Mutating an antibody against a bacterial endonuclease domain

The target is an endonuclease domain-containing protein from Micrococcaceae: MSIEELTVVADHLLRIPRPDFEGRSEPHATREDLEEMLDRHKGTPGIRKARVAVDRSRVGADSAQETRLRLALEDAALPEPLLNTVRELGSGVVRQPDLSYPEQKVAVEYDGEGHSEAAQIVRDIAREEDFARAGWLLVRISKRHMENEARPAVAKVRSALRNRGWSPN

The starting antibody Fv, with heavy chain (HC) and light chain (LC) each numbered sequentially: VH: QVQLVQSGAEVKKPGSSVKVSCKASGGNFNKLVISWVRQAPGQGLEWMGRIITYGGITNYAQKFQGRVTITADESTSTAYMELSSLRSEDTAVYYCASNNDEYVYDYHLLDIWGQGTMVTVSS VL: DIQMTQSPSSLSASVGDRVTITCRASQGIFDYLAWYQQKPGKAPKLLIYDADVLETGVPSRFSGSGSGTDFTFTISSLQPEDIATYYCQQYMPGSWTFGGGTKVEIK

Predicted starting complex, target first:
Amino acid sequence: MSIEELTVVADHLLRIPRPDFEGRSEPHATREDLEEMLDRHKGTPGIRKARVAVDRSRVGADSAQETRLRLALEDAALPEPLLNTVRELGSGVVRQPDLSYPEQKVAVEYDGEGHSEAAQIVRDIAREEDFARAGWLLVRISKRHMENEARPAVAKVRSALRNRGWSPN
Amino acid sequence: QVQLVQSGAEVKKPGSSVKVSCKASGGNFNKLVISWVRQAPGQGLEWMGRIITYGGITNYAQKFQGRVTITADESTSTAYMELSSLRSEDTAVYYCASNNDEYVYDYHLLDIWGQGTMVTVSS
Amino acid sequence: DIQMTQSPSSLSASVGDRVTITCRASQGIFDYLAWYQQKPGKAPKLLIYDADVLETGVPSRFSGSGSGTDFTFTISSLQPEDIATYYCQQYMPGSWTFGGGTKVEIK
Repeated sequence: MSIEELTVVADHLLRIPRPDFEGRSEPHATREDLEEMLDRHKGTPGIRKARVAVDRSRVGADSAQETRLRLALEDAALPEPLLNTVRELGSGVVRQPDLSYPEQKVAVEYDGEGHSEAAQIVRDIAREEDFARAGWLLVRISKRHMENEARPAVAKVRSALRNRGWSPN
Repeated sequence: QVQLVQSGAEVKKPGSSVKVSCKASGGNFNKLVISWVRQAPGQGLEWMGRIITYGGITNYAQKFQGRVTITADESTSTAYMELSSLRSEDTAVYYCASNNDEYVYDYHLLDIWGQGTMVTVSS
Repeated sequence: DIQMTQSPSSLSASVGDRVTITCRASQGIFDYLAWYQQKPGKAPKLLIYDADVLETGVPSRFSGSGSGTDFTFTISSLQPEDIATYYCQQYMPGSWTFGGGTKVEIK
């Protein structure tokens, strides 16, 4: 199992569930639980990879593709995003993008293959309009952008950040 | 694959209205965002507005606000565009166009076009 | 509504020439821009979306670039079948807008 695959598992274990949809309010594990597991298994095959994956893991990813996107952005030396963090956009509008960069007002969303129902179009358009009205740039990442080690996705996010005044050191 | 078939050519007098139909077949009508685009003879393309067929949600270009009405009838898989208070400048080919219903993420794109409907406004 | 200024309005070039068309948006549209090709008597055809992504089946001699307000469409080596009028279109949330078009002819 690659470091990426292990990080996807770790992020899933750390994820804070949405009680309204999932019926539970606590993650499967805490970071402390994962670190204790690593300590108990010192010297086992693959433990070094597992340590790297846990170190790169974060609370807040809702899917494997969100984790993969975050890791690709990190590998490209882009800033650390906020994960699934609620944004108040004014006039009582509240949204929760997959990733966000508040300093630049850039929101990033991965459009999963499972969103093919007709009602999703209505929600997506309303969501785009809400972000735009608040002065945020919404970057949509498709499955195609995740191909080739997510290089197209990274380029798109980098372009958005630079458009909003970010520069590498 | 979705296909869009439009109603036939019309000749109208100034001051009247026209209603052009756009029937979708071969796909799921509720997954379509249908735009109306017109083109006067020898001129460029002009976006008039769109309807999100699910829920009947419309958006119109500012130039046409107040004169254009776009509707959708799910039971017949047909969208309509009605343009009122016609003038000679409204003489054009009117197209409907939509996304492909297989690519929900690309609902912004005009992948599929109807054949066009010529509307002539003359005294 | 966001205005799209497309230039030139027409051009004439030889087979094999590099052709460049530009569009400028009146405000930032990031990469929410498509390019369409329209041949006489036919409906437009989508070539490029998200400023630089080729639609399936579109020849690689077509390309797009740009982000923000300034966009470029390029035909790297003009072919006889590329005689058409080309349009940019922005699709930011809200109202959408076409550019004025560029008629491309062969000398």

All structures and binding effects here are computed, not observed.

Is our first trial, F to L at LC position 30, harmful or helpful? Result: harmful, the prediction says. In CDR-L1, F30 lies against target L137 and V139 on a strand and K156, S159 and A160 on a helix. Leucine holds none of these steadily, and LC Y49 loses its hydrogen bond to target R144. This largely nonpolar patch seems to suit a broad ring. The starting antibody remains the working design.

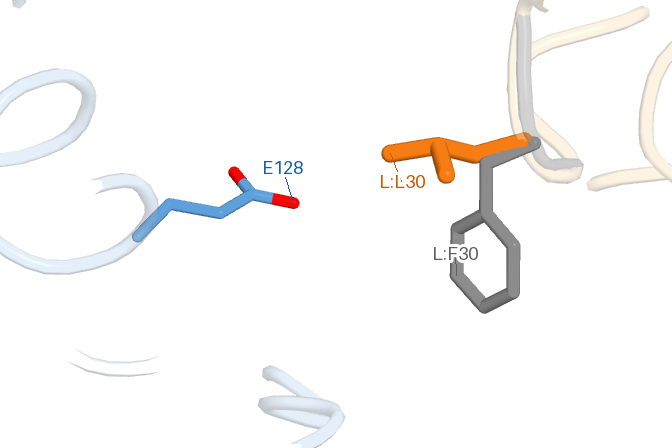
LC F to L at position 30 with target E128, the old binder overlaid on the new pose; old side chains are gray, new ones orange and target residues blue. Only one of the repeated predictions is pictured each time, with dashes for its possible hydrogen bonds; the text counts only contacts that most of the models share.

Would Y to M at HC position 105 make predicted binding weaker or stronger? Result: probably neither. This CDR-H3 tyrosine touches target D111 and G112, hydrogen bonding to the latter's backbone. Flexible methionine keeps D111 and trades G112 for R140 and S142. Gains and losses elsewhere may cancel too, and we keep tyrosine.

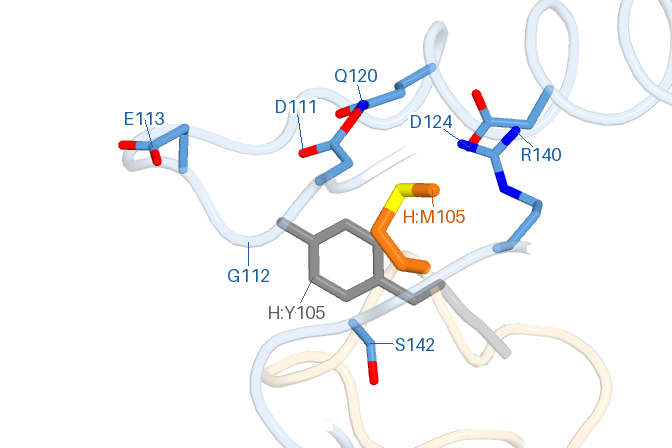
HC Y to M at position 105, with target D111, G112, R140 and S142.

Could I to L at HC position 52, Y to R at HC position 54 and Y to W at LC position 32 together boost predicted binding? Result: no, they likely reduce it. In CDR-H2, I52 covers target I121 and I125 while Y54 covers A118 and A119; LC Y32 hydrogen bonds to the backbone of target L138. Arginine brings charge to a nonpolar spot and tryptophan lacks the hydroxyl, but the variant cannot be placed reliably, so the cause stays open.

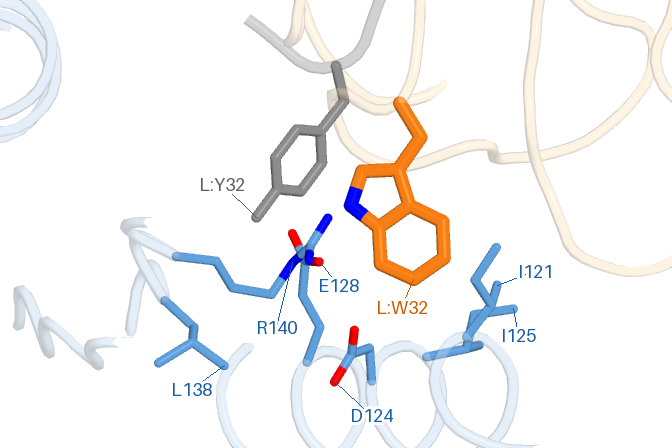
LC Y to W at position 32, with target residues including L138 and R140.

Is a variant with V to G at HC position 104 and D to A at HC position 111 worse than the working design? Result: no, it is predicted to be better. In CDR-H3, glycine gives up valine's contacts with target S116 and I121, while neither residue at 111 holds the target. HC Y107 gains packing against target E128, perhaps because the loop settles differently. Both mutations are carried forward, with neither singled out.

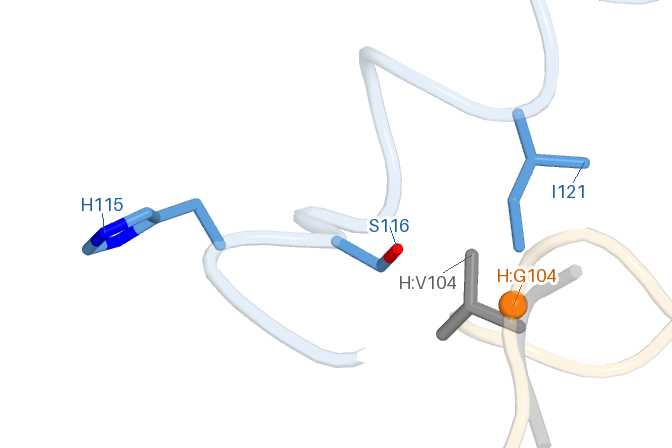
HC V to G at position 104, with target H115, S116 and I121.

Are R to D at HC position 50, Y to G at HC position 105 and G to P at LC position 94 harmful or helpful together? Result: neither, in the model. HC R50's salt bridge to target E129 disappears, as do Y105's packing on target D111 and LC G94's faint touch on E129. New contacts, including HC H108 against target I125, may compensate. The working design stands.

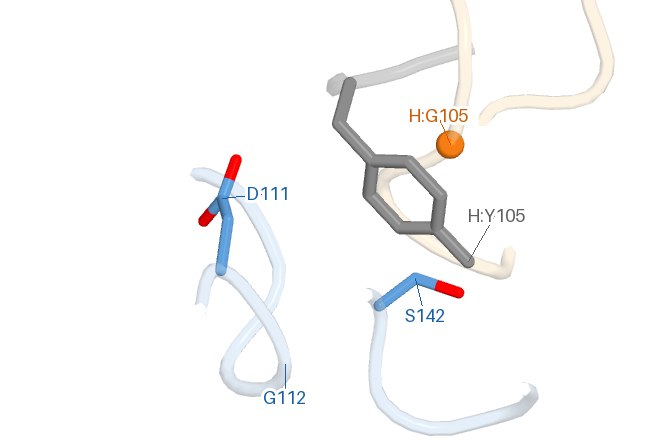
HC Y to G at position 105, with target D111, G112 and S142.

Would K to N at HC position 31 with G to S at HC position 104 weaken or strengthen modelled binding? Result: it probably stays roughly equal. In CDR-H1, lysine touches target I121 and hydrogen bonds to the S116 backbone; asparagine bonds to the A118 backbone instead. S104 adds a backbone hydrogen bond with target G114, but HC Y107 loses its packing on E128. Neither mutation is kept.

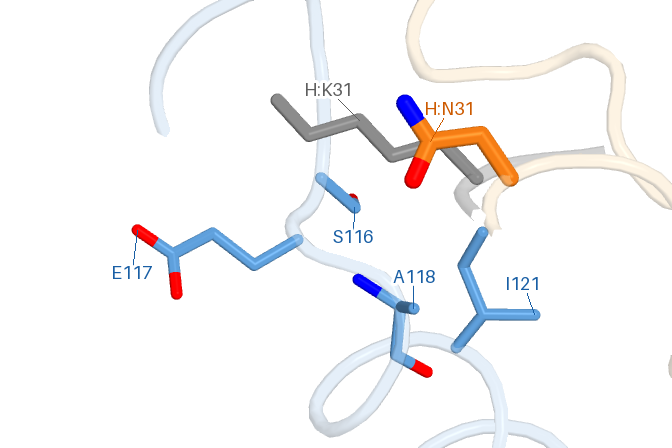
HC K to N at position 31, with target S116, A118 and I121.

Could R to K at HC position 50, Y to F at HC position 107 and F to P at LC position 30 improve computed binding? Result: no, they likely lower it. Lysine keeps the charge yet misses target E129. F107 still lies along the target helix, but has no hydroxyl to bond with E128. Proline reaches target L137, A160 and N163 while abandoning V139, K156 and S159. Any of these losses could matter.

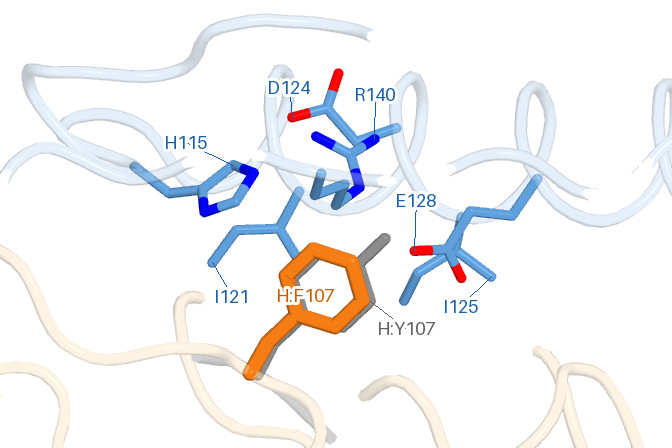
HC Y to F at position 107, with target I121, D124, I125 and E128.

Is binding expected to be worse with three HC mutations, K to N at position 31, Y to L at position 54 and Y to S at position 105? Result: yes, it is predicted to be far worse. No dependable pose emerges. N31 was tolerated earlier, as was a ringless residue at 105, which casts suspicion on removing Y54's ring from target A118, A119 and V122. The combination could equally be responsible.

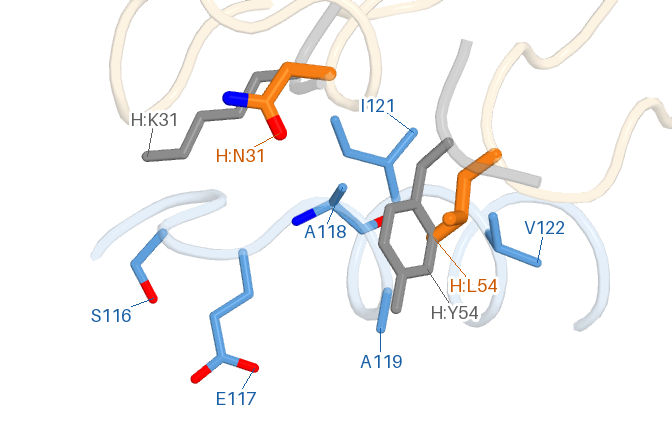
HC K to N at position 31 and Y to L at position 54, with target S116, A118, A119 and V122.

Is R to W at HC position 50 harmful or helpful? Result: neither, by the prediction. Tryptophan exchanges the salt bridge to target E129 for nonpolar contact with I125. The bridge therefore seems dispensable, although the working design keeps arginine.

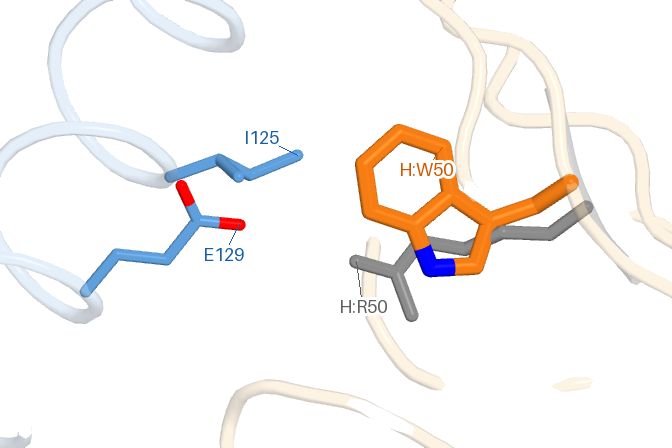
HC R to W at position 50, with target I125 and E129.

Would N to F at HC position 30 with P to K at LC position 93 make predicted binding weaker or stronger? Result: much weaker, most likely. HC N30 only grazes target A118, whereas P93 in CDR-L3 rests against target E128, E129 and A132. Lysine might seem suited to those glutamates, but it sacrifices proline's compact rigidity. Without a trustworthy pose, we cannot blame either mutation alone.

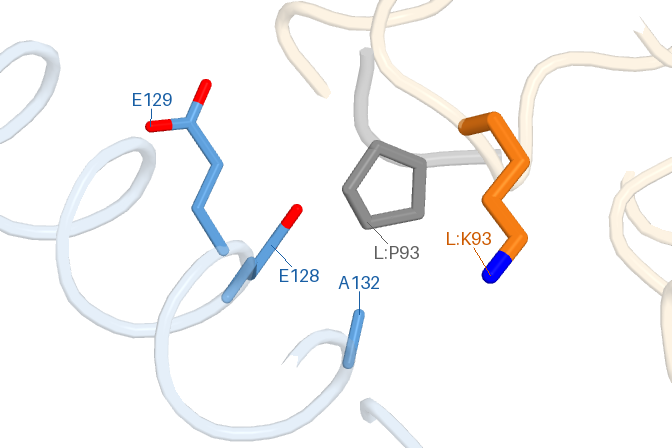
LC P to K at position 93, with target E128, E129 and A132.

Could I to T at position 57, Y to F at position 105 and D to N at position 106, all in HC, boost modelled binding? Result: yes, they likely do. Threonine releases target V122, and position 106 has no steady contact before or after. F105 extends from target D111 to R140 and S142, although LC D31 loses a salt bridge to target K156. The ring's new seat may help, but methionine reached the same residues without benefit. All three enter the working design.

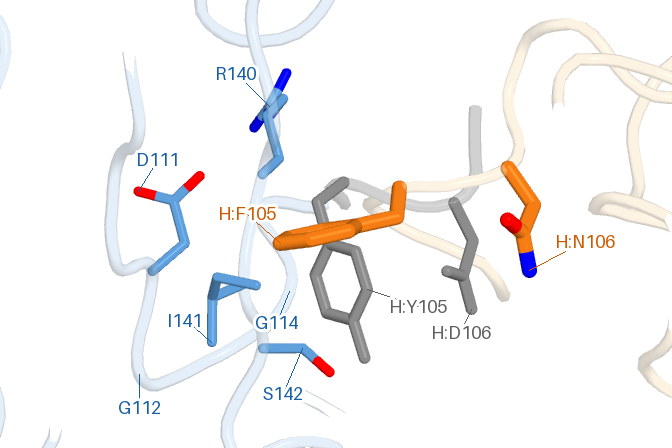
HC Y to F at position 105 and D to N at position 106, with target D111, R140 and S142.

Is a variant with K to P at HC position 31 and F to N at LC position 30 worse? Result: yes, far worse in the prediction. Proline still touches target A118 and I121 but loses the hydrogen bond to S116. Small, polar asparagine lets go of the entire patch that F30 covered, echoing the leucine trial.

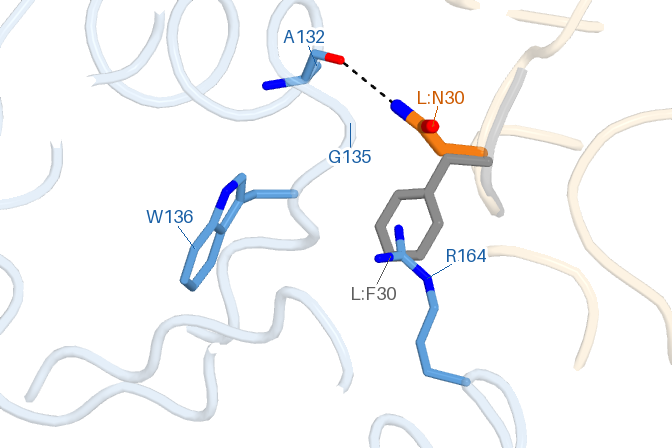
LC F to N at position 30 with target A132, G135, W136 and R164, the old binder overlaid on the new pose.

Are R to E at HC position 50 and Y to W at HC position 54 harmful or helpful? Result: harmful, the model suggests. Tryptophan covers the same target A118, A119 and V122 as tyrosine. Glutamate loses the bridge to target E129, and HC Y107's hydrogen bond moves from target E128 to D124. Charge repulsion is a tempting explanation, but aspartate at 50 was tolerated in another combination, so the cause is unclear.

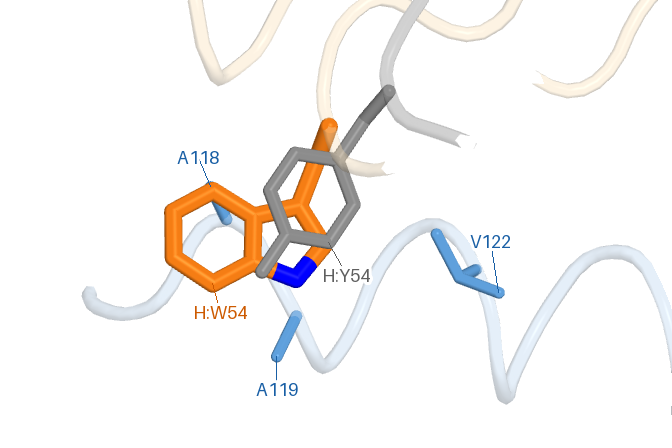
HC Y to W at position 54, with target A118, A119 and V122.

Would N to L at HC position 30 with F to N at LC position 30 weaken or strengthen computed binding? Result: it most likely weakens greatly. HC position 30 just brushes target A118 either way. LC N30 touches target L137 and A160 and hydrogen bonds to S159, but leaves V139 and K156. Polar gains, including LC D31's restored bridge to K156, seem unable to replace the ring.

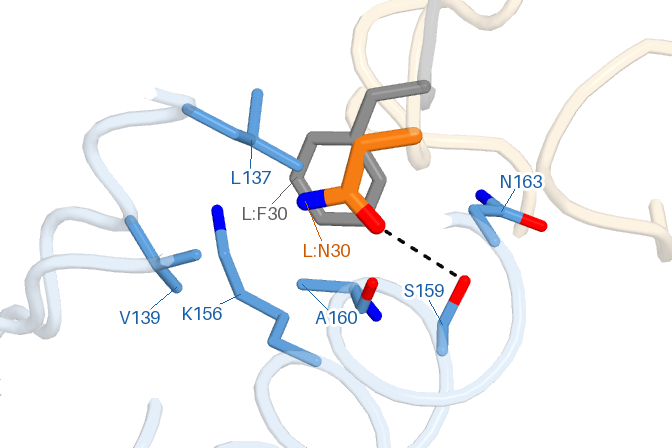
LC F to N at position 30, with target L137, V139, K156, S159 and A160.

Could Y to D at HC position 103 boost predicted binding? Result: yes, it likely does. Neither residue holds the target, so the effect appears indirect, perhaps through the shape or charge of CDR-H3. HC F105 gains a backbone hydrogen bond to target R140, HC Y107 packs against that arginine, and LC D31 regains its bridge to target K156, while HC K31 leaves target A118. We carry aspartate forward.

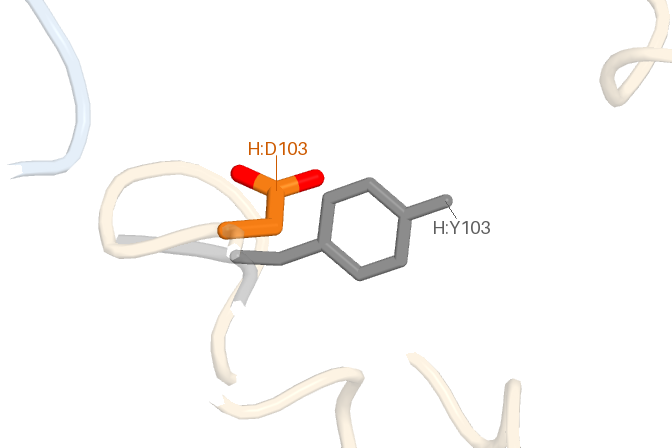
HC Y to D at position 103, with no target residue near enough to be drawn.

Is the variant with V to I at LC position 53 worse than the working design? Result: no, it is predicted to be equivalent. Both side chains merely skim target R144 from CDR-L2, so the extra carbon apparently finds little to grip. Valine stays.

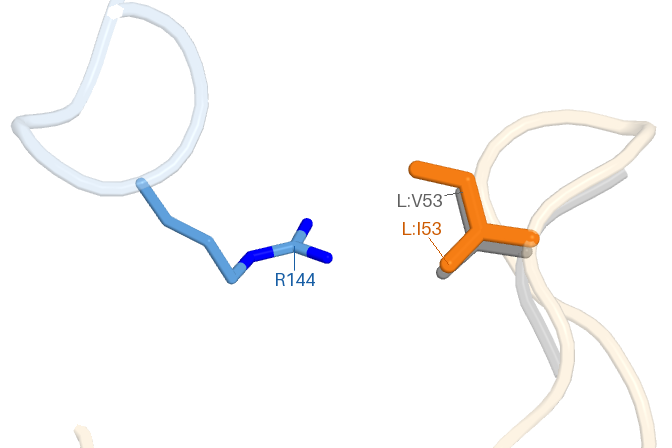
LC V to I at position 53, with target R144.

The best design, predicted to bind far better than the start, carries six HC mutations: I to T at position 57, Y to D at 103, V to G at 104, Y to F at 105, D to N at 106 and D to A at 111.

Its sequence is: VH: QVQLVQSGAEVKKPGSSVKVSCKASGGNFNKLVISWVRQAPGQGLEWMGRIITYGGTTNYAQKFQGRVTITADESTSTAYMELSSLRSEDTAVYYCASNNDEDGFNYHLLAIWGQGTMVTVSS VL: DIQMTQSPSSLSASVGDRVTITCRASQGIFDYLAWYQQKPGKAPKLLIYDADVLETGVPSRFSGSGSGTDFTFTISSLQPEDIATYYCQQYMPGSWTFGGGTKVEIK

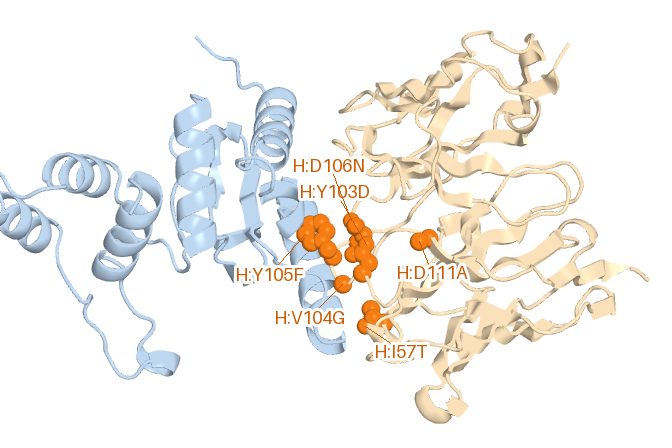
The whole final complex, with the target pale blue, the binder pale orange and side chains that differ from the start as orange spheres.

What, then, does this target want? The predictions favor phenylalanine at LC 30, spanning the patch from target L137 to A160; every variant replacing it fares worse. Along the target helix from A118 to A132, they favor nonpolar cover from HC I52, HC Y54 and LC P93, plus HC Y107, whose hydroxyl reaches E128. HC F105 sits against target R140 to S142, though other residues are tolerated there.

The favored design also has polar anchors: LC D31 and D50 pair with target K156, while HC K31 and LC Y32 bond to the target backbone. HC R50's bridge to E129 appears optional. In CDR-H3, the predictions favor aspartate at 103 and, as a pair, small residues at 104 and 111, none gripping the target directly. They argue against shrinking LC F30 or making it polar and, less certainly because the mutations came in groups, against replacing HC Y54 or LC P93.